# A nanobody against a DUF167 domain

The chemical problem at this site was to cover a patchy nonpolar surface while accommodating the charged and polar groups around it. The target was a DUF167 domain-containing protein from Elusimicrobiota, and the binder was a 118-residue nanobody. All structures and binding effects described here were computed, not measured.

Target sequence: MGQYIKVKVHAGEKKNRFEQLAPDRFEIWVKAPAQEGRANQAVREVLAQALGVPPEQLSLVKGVTSPSKLFLKRG

Starting nanobody: QVQLQESGGGLVQAGGSLRLSCAASGTDFSELNFGWYRQAPGKERELVAGITSDGDTLYADSVKSRFTISRDNAKNTVYLQMNSLKPEDTAVYYCAAYYSRKSRYFYWGQGTQVTVSS

Predicted structure:
Amino acid sequence: MGQYIKVKVHAGEKKNRFEQLAPDRFEIWVKAPAQEGRANQAVREVLAQALGVPPEQLSLVKGVTSPSKLFLKRG
Amino acid sequence: QVQLQESGGGLVQAGGSLRLSCAASGTDFSELNFGWYRQAPGKERELVAGITSDGDTLYADSVKSRFTISRDNAKNTVYLQMNSLKPEDTAVYYCAAYYSRKSRYFYWGQGTQVTVSS
């Protein structure tokens, strides 16, 4: 089945950065701006890299327009 | 099919340095993102450092300022310079690669052991 991962997002930052606060909880900073879903794509890519899984295994299930996001990690 | 070969691991005393290399073949190196991951016995695999095709870097907090990831597109090689090594850095280190967009796969090397003695 899947694992839910909570992410707090900071968009429009100088550098991409992450901090893993728990196995299922991250804080992520991305350069991409918040507008038009660009931050969401960047966050998914940073999270995928941090977890070592393909981005296609991560689905944004909650928080499309919120800095507090919930991802489902499959596999 | 991307193939990755790590090298440069070994035994080193605390405070020492090692440089890991990851040679990539079988694809367009410049389009890949790369990461160094490590796994100690009984622990989950974790990201150490990542570098995108554009050269943007990402570091785990535990290694920031001590480790540096870099890439040499002419040599199809990614490096991890590890300075100020601590016993806690002891792990098998894996090179991984993936494409940025719609990648279904991470490609993994075989791993290289790094052992830091006190």

Numbering runs sequentially along each chain, with no antibody scheme. At the start, binder L47 and L58 lay against target F18 and the helix bearing Q49, while binder F106 covered the target's G52–V53–P54 loop. Binder D56, D61 and R104 formed salt bridges with target K31, R17 and E56, respectively. Each variant was made from the incumbent, the best design so far, and compared with it.

## CDR3 and its neighbours along the target loop

Once D54G and S103G were introduced, binding was expected to stay about level. Binder position 54, in CDR2, had no steady target contact as either residue. In CDR3, S103 had grazed target P54, P55 and E56, and glycine grazed only E56. Neither side chain appeared to contribute much, and the starting design remained the incumbent.

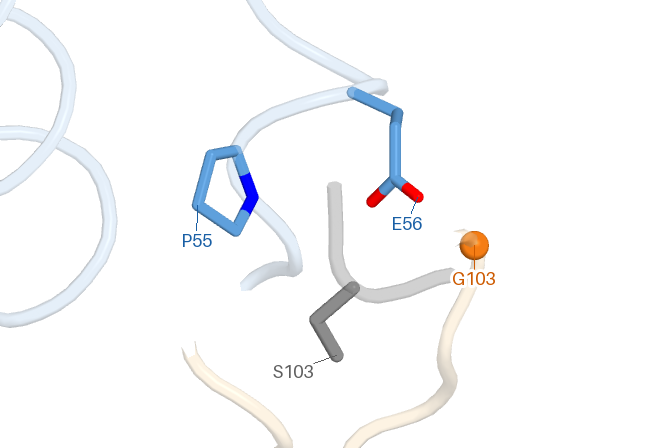
S103G near target P55 and E56, with the old side chain gray, the new one orange and target residues blue. Here and below, any dashes link polar atoms that lie close in one sampled model; some don't hold up in repeat predictions, and the text doesn't count them.

With F34Y and F106P, predicted binding came out far weaker. CDR1 position 34 brushed target Q49 either way, but proline at 106 kept only G52 of the three target loop residues that phenylalanine had covered. Binder R104 also lost its salt bridge. New contacts from binder A60 and D61 to the target strand did not compensate. Lost loop coverage was a plausible cause, though neither edit was isolated.

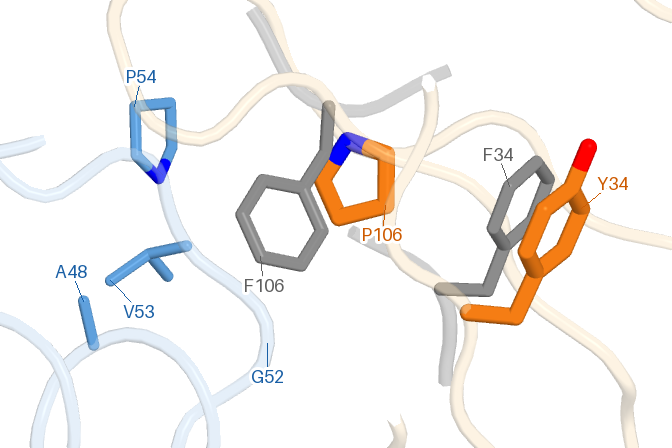
F106P and F34Y with target A48, G52, V53 and P54.

As for D56W and F106Y, modelled binding suffered badly. Tryptophan in CDR2 traded the salt bridge with target K31 for packing on N16, E45 and V46. Tyrosine at 106 preserved the loop contacts, while binder R104 again lost target E56. The missing charge pairs, or a hydroxyl brought to a nonpolar patch, may have outweighed the added packing.

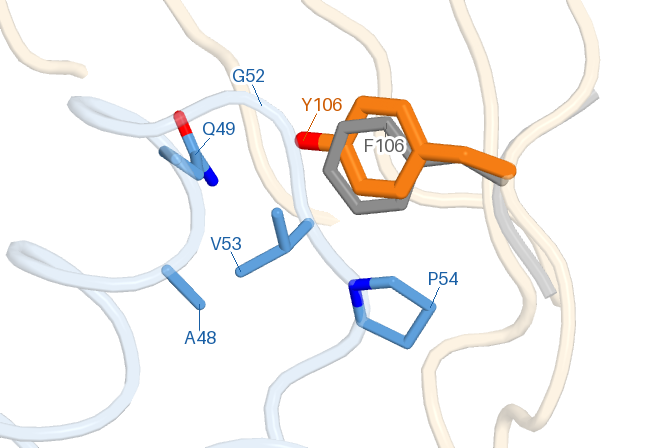
F106Y with target A48, Q49 and G52 through P54.

Once N33T and K102G were in place, binding was expected to increase, and this variant became the incumbent. In CDR1, N33 had made no steady contact, whereas threonine just reached target Q49. Position 102 skimmed target E56 before and after. These faint contacts did not explain the gain. Binder R104 lost its salt bridge here too, suggesting that the bridge was dispensable.

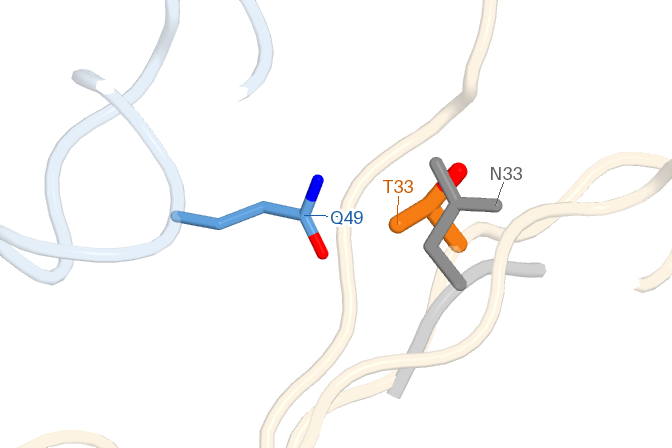
N33T beside target Q49.

With S103T and Y105W, computed binding came out much weaker. Both enlarged CDR3 residues lost their light contacts, position 103 with target P54 through E56 and position 105 with P54. Binder R104 gained a salt bridge to target E45 and packing on P55 and E56. Added bulk may have rearranged CDR3 unfavorably, despite those new interactions.

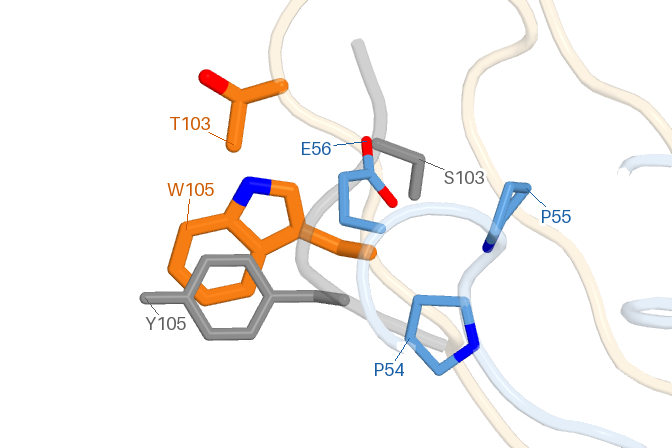
S103T and Y105W near target P54, P55 and E56.

For R104K and F106M, predicted binding improved, and both edits were carried forward. Lysine grazed target P54 and Q57 where arginine had grazed P54 and E56. Methionine retained packing on target G52, V53 and P54, and binder Y98 gained packing on P54. A flexible nonpolar side chain may have let CDR3 settle more closely, although credit belonged to the pair.

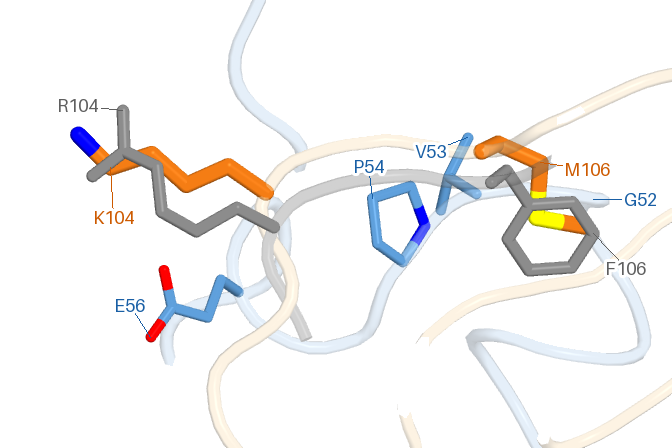
F106M and R104K with target G52, V53, P54 and E56.

## The CDR3 base and CDR2 against the helix and strand

Once Y59D and Y98F were made, binding was expected to hold roughly steady, so the incumbent stayed. CDR2 position 59 touched target F18 only lightly either way. Binder Y98 had packed on target P54 and P55, while phenylalanine packed on E45, A48, Q49 and P55. Hydrogen bonds also appeared from binder T57 to target K15 and between the backbones of binder S103 and target E56. The tyrosine hydroxyl seemed replaceable in this setting.

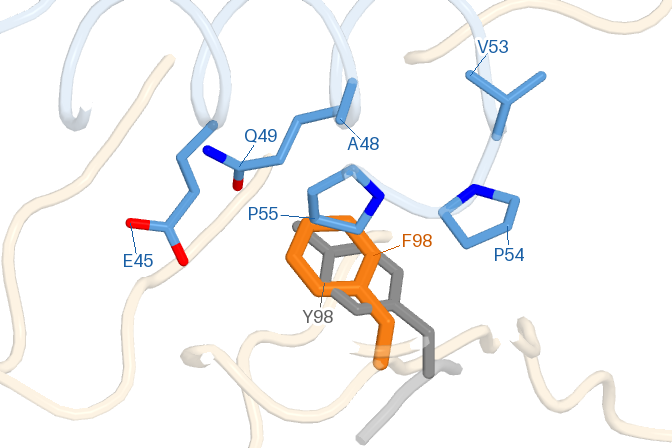
Y98F among target E45, A48, Q49 and V53 through P55.

With Y98L and K104R, predicted binding came out weaker. Leucine kept target P55 but lost P54, and binder T33 lost packing on target Q49. The restored arginine packed on target E56. Leucine is nonpolar but lacks a broad, flat ring, which may have mattered against the target's two prolines.

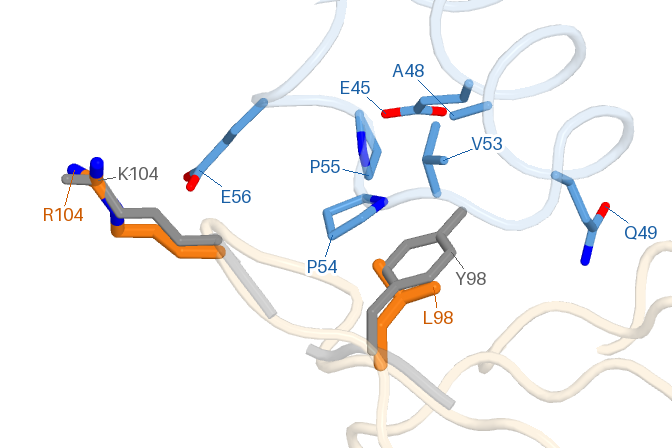
Y98L and K104R with target E45, A48, Q49 and V53 through E56.

In the case of L58T and Y98I, modelled binding fell sharply. Binder L58 had spanned target N16, R17, F18, V46 and Q49, but the shorter, more polar threonine reached only N16 and V46. Isoleucine at 98 kept target P54 alone, and binder T33 again lost Q49. Binder F34 and Y59 gained hydrogen bonds through their backbones, which apparently could not replace the side-chain packing.

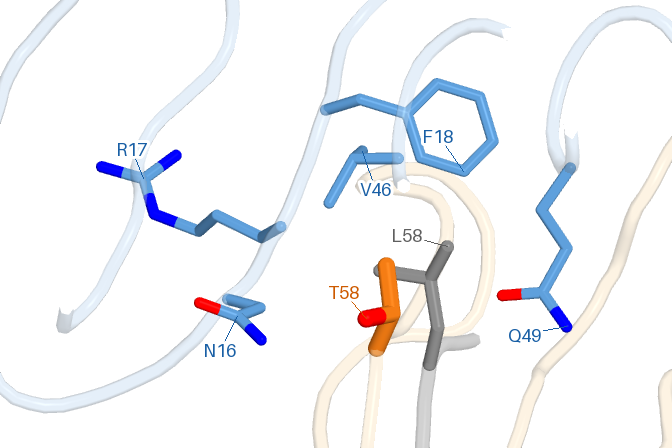
L58T with target N16, R17, F18, V46 and Q49.

Once G50R and G102F were introduced, binding was expected to drop steeply. Binder G50, in CDR2, had only brushed target Q49, whereas arginine packed on it and formed a hydrogen bond. However, binder T33 and L47 lost Q49, and L58 lost target V46. F102 made no steady contact, though binder S103 gained target P55. The arginine may have wedged apart surfaces that already fitted.

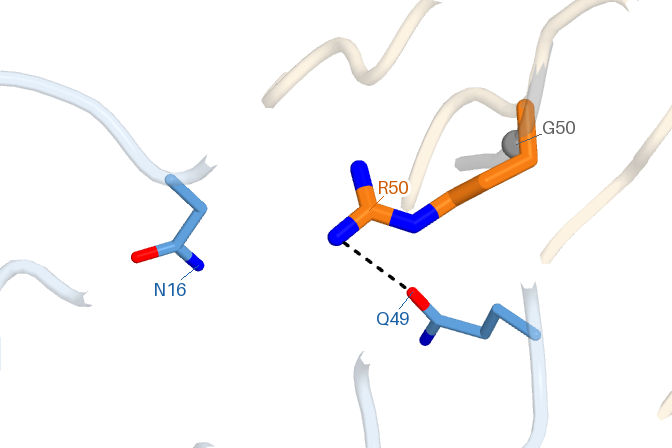
G50R near target N16 and Q49.

## The CDR3 rim and the surrounding contacts

With K104R and Y105D, computed binding came out about equal, leaving the incumbent in place. Arginine grazed target P54 and E56 instead of P54 and Q57, and position 105 skimmed P54 as either residue. Both positions seemed peripheral. This tolerance of K104R also pointed toward Y98L as the likelier liability in their earlier pairing.

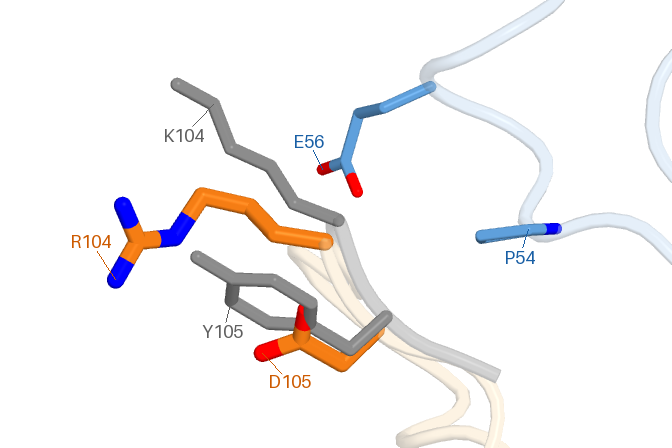
K104R and Y105D near target P54 and E56.

For Y98Q and G102H, predicted binding suffered heavily. Glutamine reduced the packing on target P54 and P55 to glancing contact with V53 through P55, while histidine, like glycine, only skimmed E56. Binder T33 lost target Q49, although binder F34 and R45 gained hydrogen bonds to Q49 and G52. A flexible amide was probably a poor substitute for the ring.

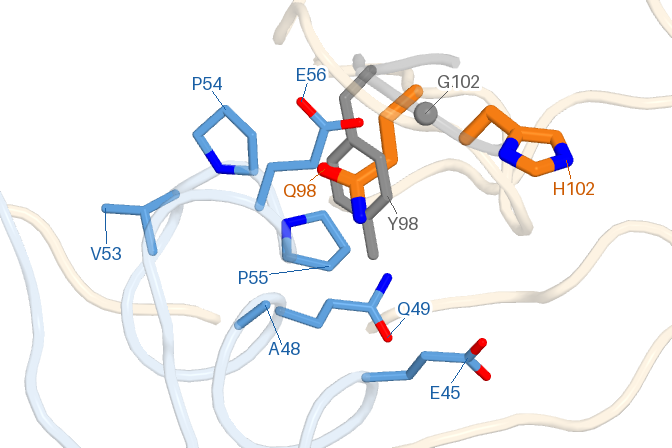
Y98Q and G102H with target E45, A48, Q49 and V53 through E56.

Once F34M, T57P, S103G and Y105E were combined, binding was expected to increase, and all four passed into the incumbent. Binder positions 34 and 57 had no steady target contact before or after. Position 103 still grazed target P54 and E56, and position 105 still grazed P54. These contacts did not explain the gain. Altered loop shape or internal packing was possible, but no single edit could be credited.

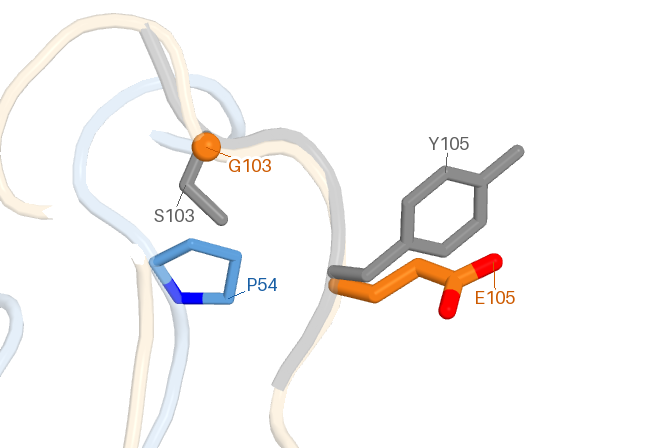
S103G and Y105E near target P54.

With E105Y and M106H, modelled binding came out far weaker. Position 105 brushed target P54 as before. Histidine kept methionine's loop contacts and added a hydrogen bond to the backbone of target G52. Burying a polar ring may have cost more in lost hydration than that bond repaid, although the return to tyrosine could also have contributed.

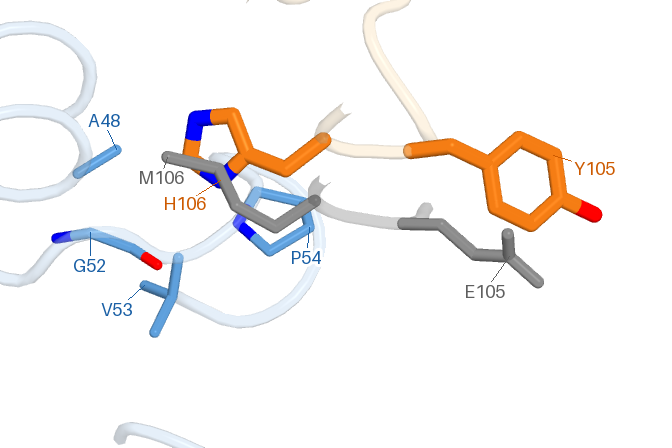
M106H and E105Y with target A48, G52, V53 and P54.

As for G50N and G103L, predicted binding declined and the nanobody adopted a different pose. The glycines had lightly touched target Q49 and target P54 and E56, respectively. Now N50 hydrogen-bonded to target S59 and R74, while L103 packed on target A42 and E45. The shift suggested that at least one new side chain fitted the earlier arrangement poorly.

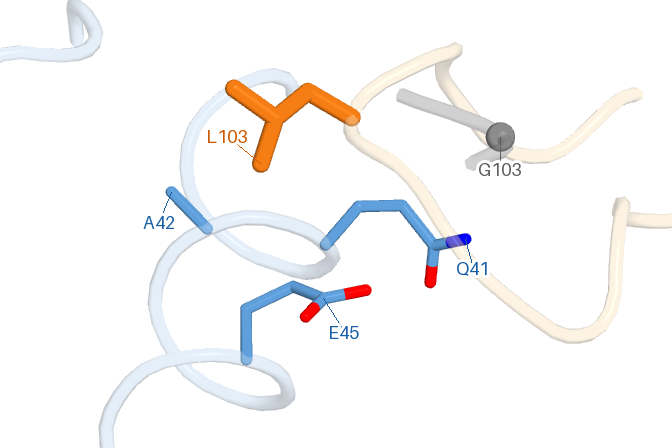
G103L with target Q41, A42 and E45, the old binder laid onto the new pose.

Once T33R, D56F, Y98W and E105R were made together, binding was expected to decrease greatly, and no reliable pose emerged. In the incumbent, binder T33 and Y98 both hydrogen-bonded to target E45 and packed on Q49, with Y98 also covering P54 and P55. Binder D56 engaged target N16 and K31, and E105 grazed P54. Extra bulk and reversed charge may have disrupted this network, but the new contacts could not be assessed.

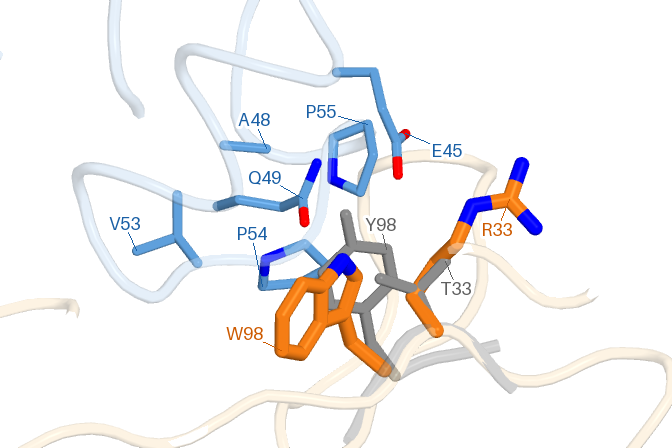
Y98W and T33R laid onto the earlier pose, with target E45, A48, Q49 and V53 through P55.

## The interface as a whole

The best design carried N33T, F34M, T57P, K102G, S103G, R104K, Y105E and F106M. It was predicted to bind far better than the start, with a confidently modelled interface.

Final nanobody: QVQLQESGGGLVQAGGSLRLSCAASGTDFSELTMGWYRQAPGKERELVAGITSDGDPLYADSVKSRFTISRDNAKNTVYLQMNSLKPEDTAVYYCAAYYSRGGKEMYWGQGTQVTVSS

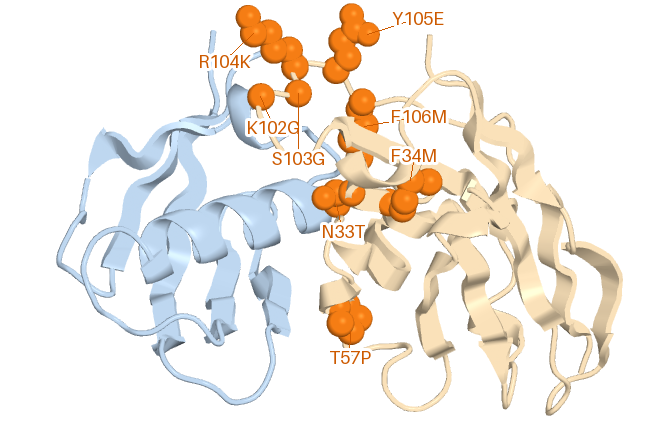
The final complex, with the target pale blue, the binder pale orange and side chains that differ from the start as orange spheres.

Because edits came in groups, preferences at single positions remained inferences. The predictions favored nonpolar cover from binder L47 and L58 over target F18 and the neighbouring helix, and methionine or phenylalanine at 106 over target G52 through P54. At binder 98 they favored a tyrosine or phenylalanine ring near target Q49 and P55.

Around that packing, the favored design held binder T33 and Y98 against target E45, framework Y37 against the backbone of target Q49, and acidic D56 and D61 opposite target K31 and R17. It kept glycine at binder 50, 102 and 103, while 104 and 105 tolerated some variety.

The predictions argued against filling the space at binder 50, enlarging 102 or 103, shortening L58, removing the charge at 56 or the ring at 98, and placing proline or a polar ring at 106. Above all, they favored preserving the packing across the target's helix and loop over trading it for extra hydrogen bonds or salt bridges.